The binder covers one face of a long helix near the N-terminus of its target, a nucleoid-associated protein from Pseudonocardiaceae, together with part of a helix much later in the chain. This surface begins with positively charged arginines and continues as a strip of hydrophobic side chains interspersed with polar ones. All structures and binding effects described here are computed, not measured.

Target sequence: MRDRQQRLEHMKRTFEEQSAKAGDVQRAMRELRGQGRSPDGAVTVTAAPSGAVVDLQLTEEALRRTPSALRADILSAIQMATQNATQLLDDAVGPITGNRLERIKQGLRHRDPAQEPGDG

Starting binder: PSKPMRIVKNIILLAKALKIILEMIPKGIKEESIDIALDYKEELLELFSKGEATPEKVKKIMDEFAKKMPKEERKIIKKAFKELIKLLEEL

Predicted complex (target, then binder):
């Protein structure tokens, strides 16, 4: 039964591949950013997939709003930025995990509903 | 947590679990026991890769695996599985 050595090599190779995938995913978590904009475009937020806000940009039009309206615009932009960042993470994770977890969404699985292949 | 965040955690978890499983073999398991260990490693790999691993399922696999091993090798197996269960419980 010399197949034991071959099976051990395959398992080691599997570990090396999964370890590289884990590293790639961890980098994506740190580096990917999503943007969100208020409906009128007066507020733009950039966020990491974790939800951490890394940038907030306000136009002069944003500064003409009431504090209550500006607060609502900022919160909406944050929510959209975070959602977009997690969608970019989801898109990036597909190639890393192979097709098992990131199959094309049409008719297969809904685990990645935000991953519409929209060629757009 | 969002769906992509759960997938990310599963990928990291799988890599750590595979490291623990692979390091178990050189720690004194006899050659004839290695084939049995490889069969159960494949079962664990499938469970972790599907994101279906739980402490209870891993413990069930450990109990079956330990029954097929010589008594002196069971300590190595139980130590590795204890680490796997601890890893799962931290999530």
């Amino acid at each position: 039964m010399r197949d034991r050595q071959q099976r051990l090599e395959h398992m080691k190779r599997t570990f090396e591949e999964q370890s590289a995938k884990a590293g790639d995913v961890q980098r994506a978590m740190r580096e990917l950013r999503g943007q969100g904009r208020s409906p009128d475009g007066a507020v733009t937020v950039t966020a990491a997939p974790s939800g951490a806000v890394v940038d907030l940009q306000l136009t002069e039009e944003a500064l003409r709003r009431t504090p209550s309206a500006l607060r609502a615009d900022i919160l909406s932009a944050i929510q959209m930025a975070t959602q977009n960042a997690t969608q970019l993470l989801d898109d990036a994770v597909g190639p890393i995990t192979g097709n098992r977890l990131e199959r094309i969404k049409q008719g297969l699985r809904h685990r990645d509903p935000a991953q519409e292949p929209g060629d757009g | 947590p969002s769906k992509p965040m759960r997938i990310v955690k599963n990928i990291i978890l799988l890599a750590k679990a595979l490291k623990i499983i692979l390091e178990m073999i050189p720690k004194g398991i006899k050659e004839e026991s290695i084939d049995i260990a490889l069969d159960y490693k494949e079962e664990l790999l499938e469970l972790f890769s599907k994101g279906e691993a739980t402490p209870e399922k891993v413990k069930k696999i450990m109990d079956e695996f330990a029954k097929k091993m010589p008594k002196e090798e069971r300590k190595i197996i139980k130590k590795a599985f204890k680490e796997l269960i601890k890893l799962l419980e931290e999530l």

Binder helix 1 runs from target Leu89 and Met29 past Phe15 toward Leu8, while binder helix 2 meets the target from Arg4 to Thr14. Each candidate is made from, and compared with, the best design so far, called the parent.

## Candidate 1: L18W/E31Y

Binder Leu18, in helix 1, rests against target Phe15 and Gln18, and binder Glu31, in helix 2, makes a backbone hydrogen bond with target Arg4. With both replaced, computed binding falls steeply. No reliable complex is predicted. Tryptophan may crowd the interface, or the lost negative charge may matter beside the arginine.

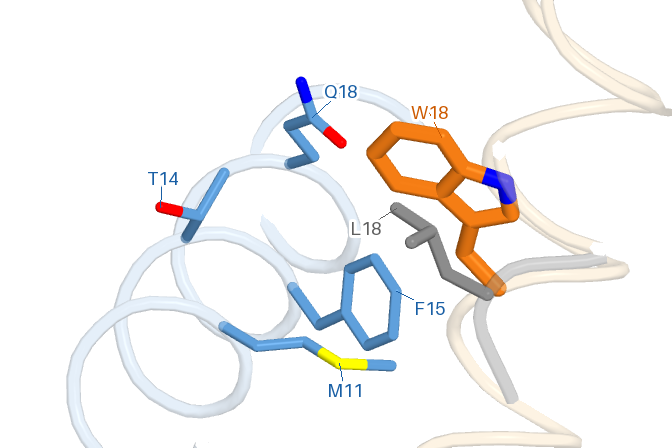
Binder replacement L18W, with the old side chain in gray, the new one in orange, and target Met11, Thr14, Phe15 and Gln18 in blue. Here and below, any dashes link polar atoms that lie close in one sampled model; the discussion ignores those that don't recur across predictions.

## Candidate 2: K3W/P4H/L38W

At the start of binder helix 1, Lys3 has no steady partner and Pro4 touches target Thr86, Leu89 and Asp90. Binder Leu38, in helix 2, meets target Arg7 and Leu8. Computed binding goes down sharply, and the binder's placement becomes uncertain. Larger rings may not fit where proline and leucine sit, although no single replacement can be blamed.

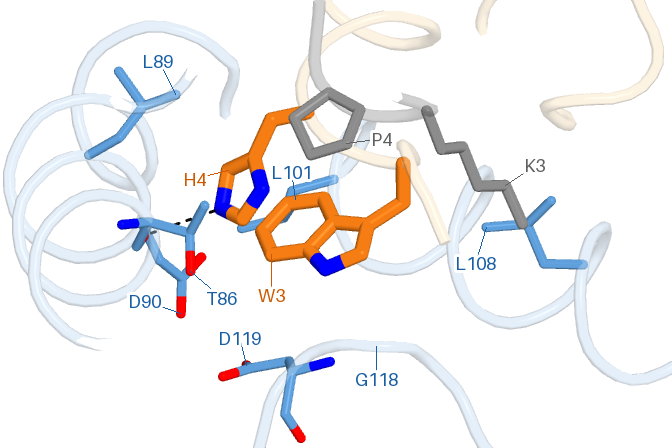
Binder replacements K3W/P4H, with target residues including Thr86, Leu89 and Asp90.

## Candidate 3: L18F/D35E

This pair alters binder Leu18, next to target Phe15 and Gln18, and binder Asp35, which forms a salt bridge with target Arg4. The result is a large drop in computed binding, with no dependable arrangement of the chains. Since glutamate preserves the charge, the aromatic ring is a plausible cause, but the longer acid could also contribute.

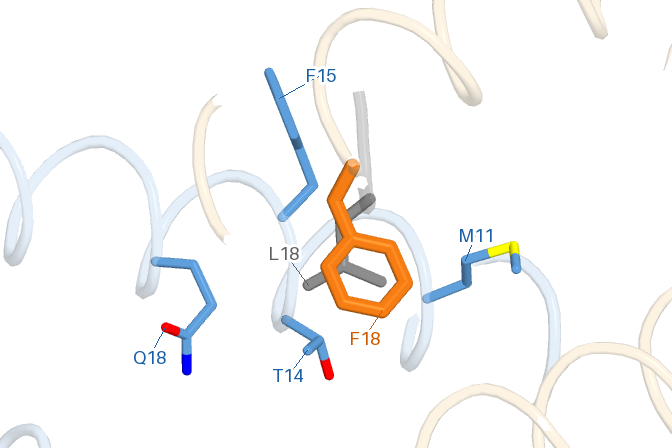
Binder replacement L18F beside target Met11, Thr14, Phe15 and Gln18.

## Candidate 4: I11D/A15S/K19W

Along helix 1, binder Ile11 contacts target Lys21, Ala22, Val25 and Thr97, while binder Ala15 and Lys19 touch target Gln18 and Phe15, respectively. Computed binding goes down. The model is too uncertain to assign new contacts, though placing a charged aspartate against nonpolar side chains is probably costly.

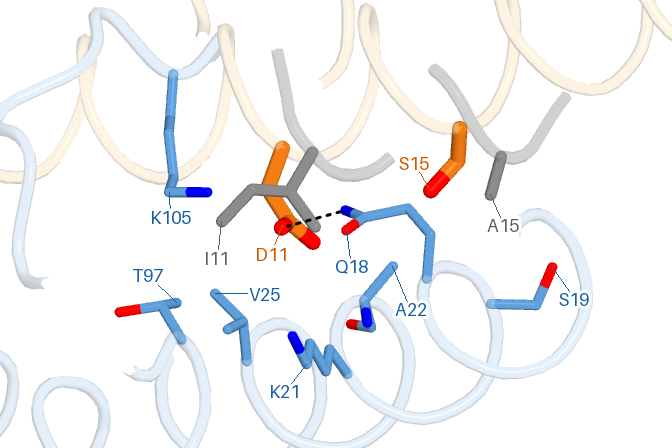
Binder replacements I11D/A15S, with target residues including Gln18, Lys21, Ala22 and Val25.

## Candidate 5: L45Y/I77V

Binder Leu45, in helix 2, lies against target Thr14, whereas binder Ile77, in helix 4, has no lasting target contact. Computed binding goes up, and this candidate becomes the parent. Binder Tyr45 stays on target Thr14, which binder Leu18 now also reaches. Tyrosine's ring and hydroxyl may suit this partly polar patch, although an indirect effect of I77V cannot be excluded.

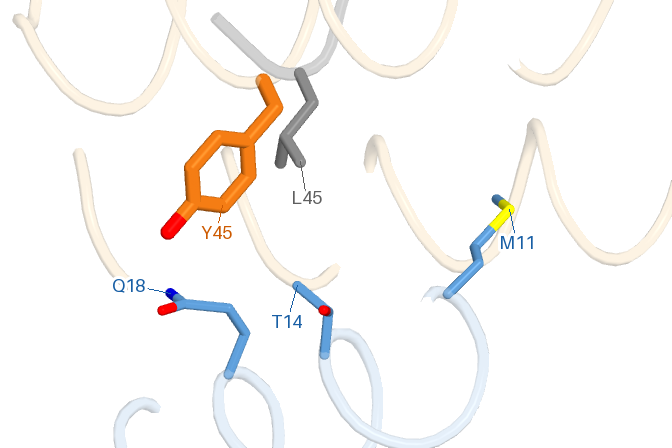
Binder replacement L45Y near target Met11, Thr14 and Gln18.

## Candidate 6: V8A

Binder Val8, in helix 1, sits among target Val25, Met29 and Leu89. Shortening it raises computed binding, so V8A is carried forward. The alanine retains target Met29 and Leu89, binder Ile11 trades target Ala22 and Val25 for Val93, and binder Tyr45 gains target Gln18. A smaller side chain may let the helices settle together more comfortably.

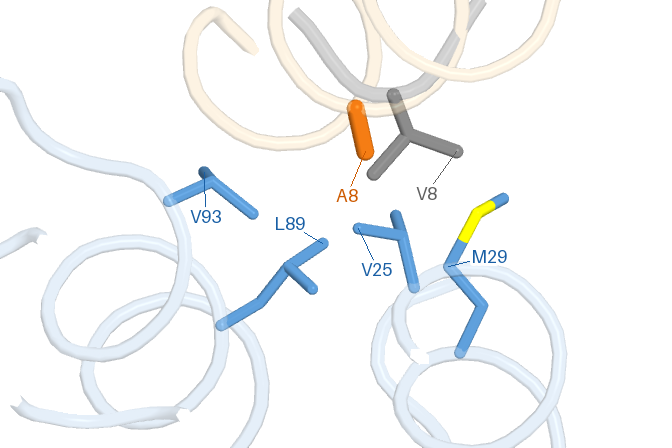
Binder replacement V8A among target Val25, Met29, Leu89 and Val93.

## Candidate 7: F81K

Phe81, in binder helix 4, makes no persistent contact with the target. Computed binding stays about level, and the parent is retained. The lysine finds no target partner either, which probably explains the tolerance, and the contacts gained and lost elsewhere have no evident net effect.

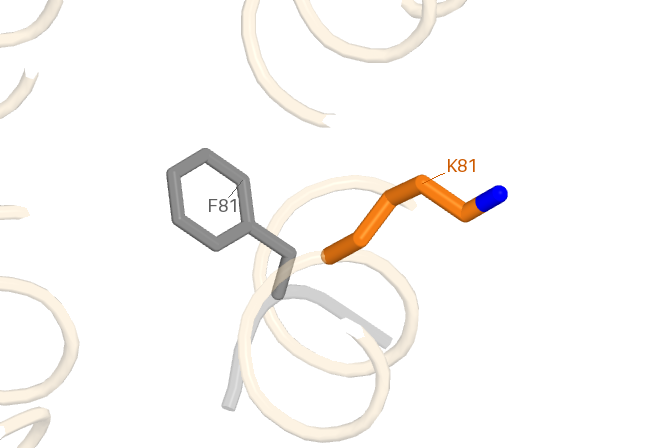
Binder replacement F81K, with the old binder laid onto the new pose and no target residue close enough to draw.

## Candidate 8: M69L

Binder Met69 occupies a loop and does not steadily touch the target. With leucine there, computed binding is essentially unchanged, and the parent stands. The new residue also stays off the interface, as might be expected for an exchange between similar hydrophobic side chains.

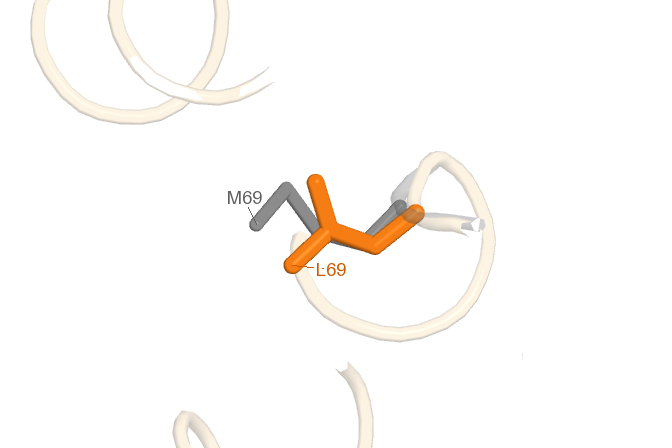
Binder replacement M69L, with no target residue near enough to show.

## Candidate 9: A8W/E31Y

In the parent, binder Ala8 touches target Met29 and Leu89, and binder Glu31 holds target Arg4 through a backbone hydrogen bond and a salt bridge. Computed binding plunges, leaving no trustworthy model of the complex. Crowding by tryptophan would agree with the gain from V8A, but tyrosine also removes the charge needed for the salt bridge.

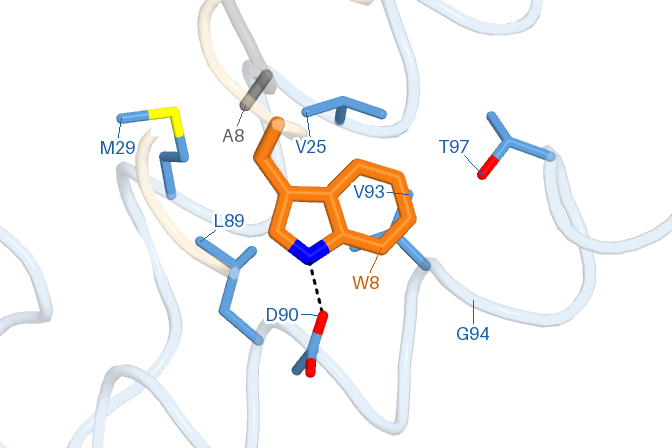
Binder replacement A8W, with target residues including Val25, Met29, Leu89 and Val93.

## Candidate 10: I21N

Binder Ile21, in helix 1, leans on target Met11. This replacement alone sends computed binding far down. The asparagine has no stable target contact, although binder Ile11 regains target Val25. A polar amide probably covers methionine poorly, and it may also destabilize the binder's helix.

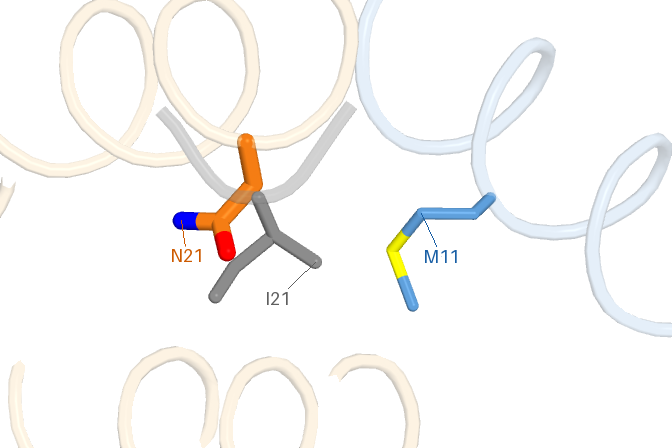
Binder replacement I21N beside target Met11.

## Candidate 11: K19F/K41V

Binder Lys19 lies along target Phe15, and binder Lys41, in helix 2, along target Met11. Replacing both lowers computed binding greatly. The phenylalanine still meets target Phe15, but the valine leaves Met11 and only grazes target Leu108. Binder Ile21 also loses that methionine, and binder Glu31 its hydrogen bond to target Arg4. Lysine's long hydrocarbon stem may provide a reach that valine lacks, though K19F could share responsibility.

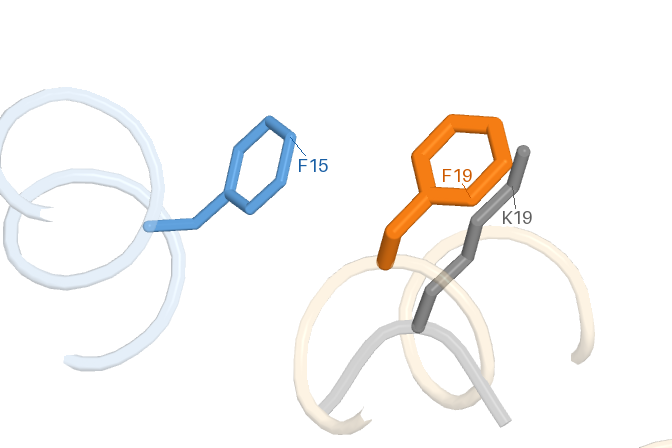
Binder replacement K19F next to target Phe15.

## Candidate 12: L14K/D35P

Binder Leu14, in helix 1, contacts target Gln18, while binder Asp35 pairs with target Arg4. Computed binding goes down by a wide margin. The binder shifts, its Lys14 forming a salt bridge with target Asp90 and its Pro35 touching target Leu8. Proline cannot pair with arginine and may distort helix 2, and the new lysine could favor the displaced arrangement.

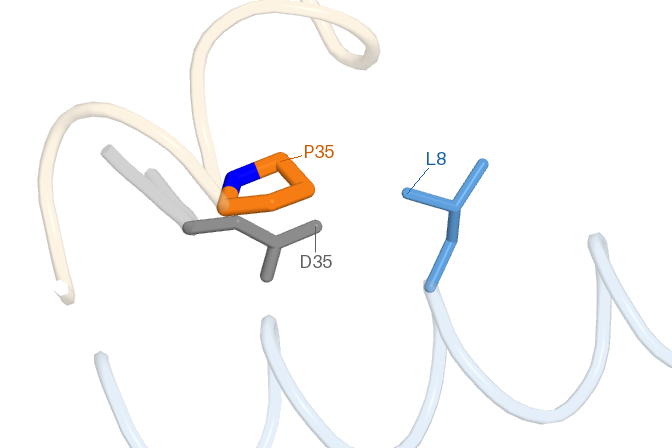
Binder replacement D35P near target Leu8, with the old binder laid onto the new pose.

## Candidate 13: I11F/L38F

The parent's Ile11 touches target Lys21 and Val93, and its Leu38 touches target Arg7, Leu8 and Met11. Computed binding declines. Binder Phe11 reaches target Lys21, Val25, Ile96 and Thr97, and binder Phe38 keeps the leucine's partners. However, binder Ala8 loses target Leu89 and binder Leu18 loses target Met11, suggesting that the added bulk holds neighboring surfaces apart.

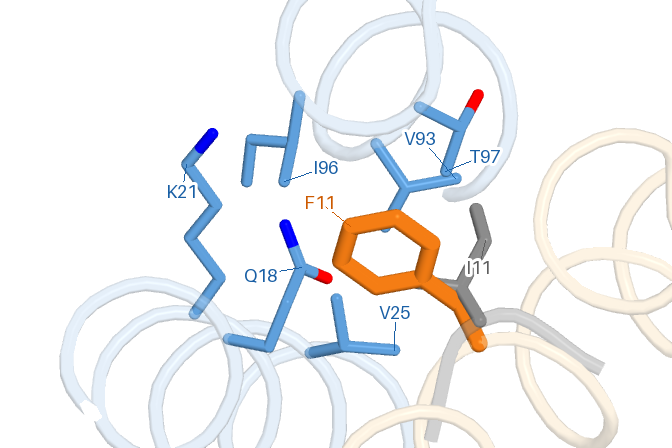
Binder replacement I11F, with target residues including Lys21, Val25, Ile96 and Thr97.

## Candidate 14: L18N/D35E

Binder Leu18 now spans target Met11, Thr14, Phe15 and Gln18, and binder Asp35 bridges to target Arg4. These replacements bring computed binding down. In a shifted complex, the asparagine hydrogen-bonds to target Gln18 and the glutamate pairs with target Arg7. The new polar bonds probably fail to repay the loss of leucine's broad nonpolar contact.

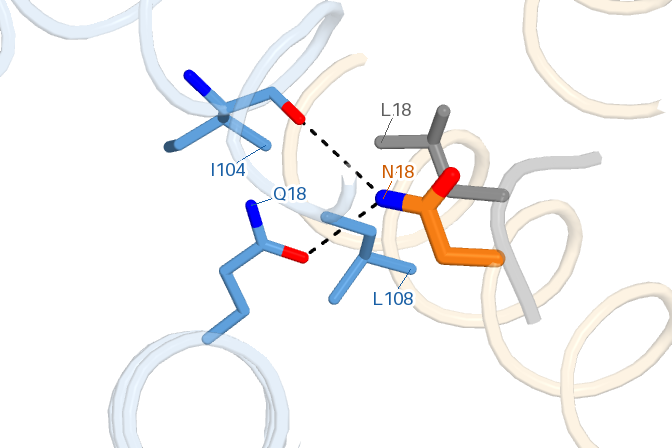
Binder replacement L18N with target Gln18, Ile104 and Leu108, the old binder being laid onto the new pose.

## Candidate 15: I12M/K19R

In helix 1, binder Ile12 meets target Ala22, Val25 and Gln26, and binder Lys19 meets target Phe15. A decrease in computed binding follows. The methionine exchanges target Ala22 for Met29, while the arginine remains against target Phe15. These modest contact changes do not explain the loss.

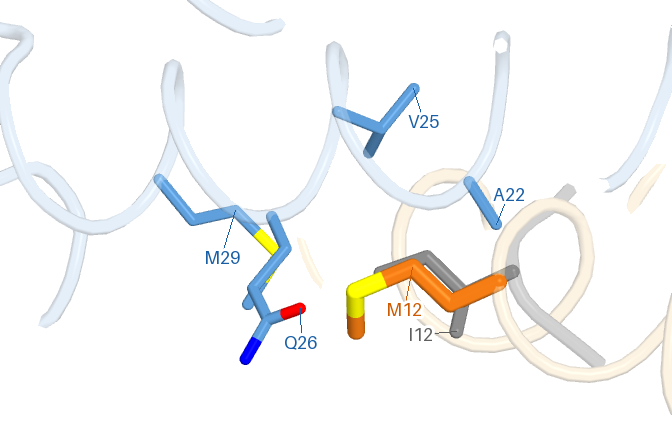
Binder replacement I12M facing target Ala22, Val25, Gln26 and Met29.

## Candidate 16: I12V/P26M/F81K

Binder Ile12 contacts target Ala22, Val25 and Gln26, whereas binder Pro26, late in helix 1, and Phe81 have no regular target partners. Computed binding rises, and all three replacements are kept. The valine retains only target Gln26, the methionine reaches target Lys12, and the lysine stays off the interface. Among other adjustments, binder Ile11 returns to target Ala22 and Val25, and binder Ile25 gains target Met11. Because F81K alone is neutral, the benefit probably comes from the smaller valine, the helix-compatible methionine, or both.

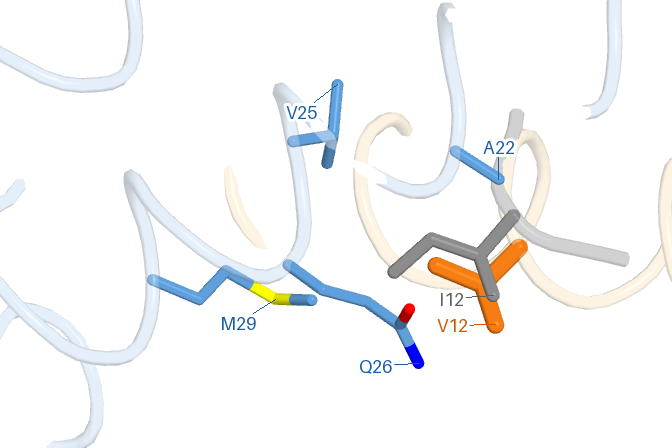
Binder replacement I12V facing target Ala22, Val25, Gln26 and Met29.

## The resulting interface

Candidate 16 is the best design overall. It carries V8A/I12V/P26M/L45Y/I77V/F81K, its complex is predicted with confidence, and its computed binding is far above that of the start.

Final binder: PSKPMRIAKNIVLLAKALKIILEMIMKGIKEESIDIALDYKEELYELFSKGEATPEKVKKIMDEFAKKMPKEERKIVKKAKKELIKLLEEL

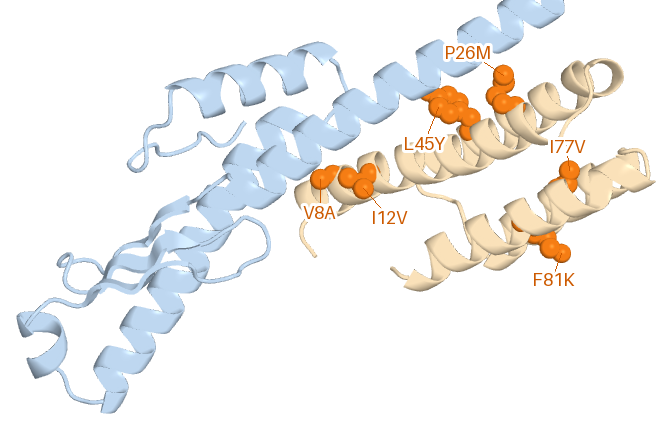
The whole final complex, with the target in pale blue, the binder in pale orange and side chains that differ from the start as orange spheres.

Opposite target Arg4 and Arg7, the predictions favor keeping acidic side chains at binder positions 31, 35 and 39. Over target Leu8, Met11 and Phe15, they favor aliphatic cover from binder Leu18, Leu22, Ile25, Ile34 and Leu38, flanked by the long stems of Lys19 and Lys41. Binder position 21 also appears to need a hydrophobic residue, even though it has no steady target contact in the final model.

Toward target Val25 and Met29, the predictions favor modest size, most clearly alanine at binder position 8, alongside Ile11 and Val12. Larger residues fit at binder positions 45 and 26, where tyrosine meets target Thr14 and methionine meets target Lys12, although neither replacement is tested alone.

The predictions disfavor asparagine at binder position 21. Less certainly, because the evidence comes from combined replacements, they also argue against aromatic rings at binder positions 8, 11, 18, 31 and 38, polar residues at 11 and 18, a short side chain at 41, and proline at 35.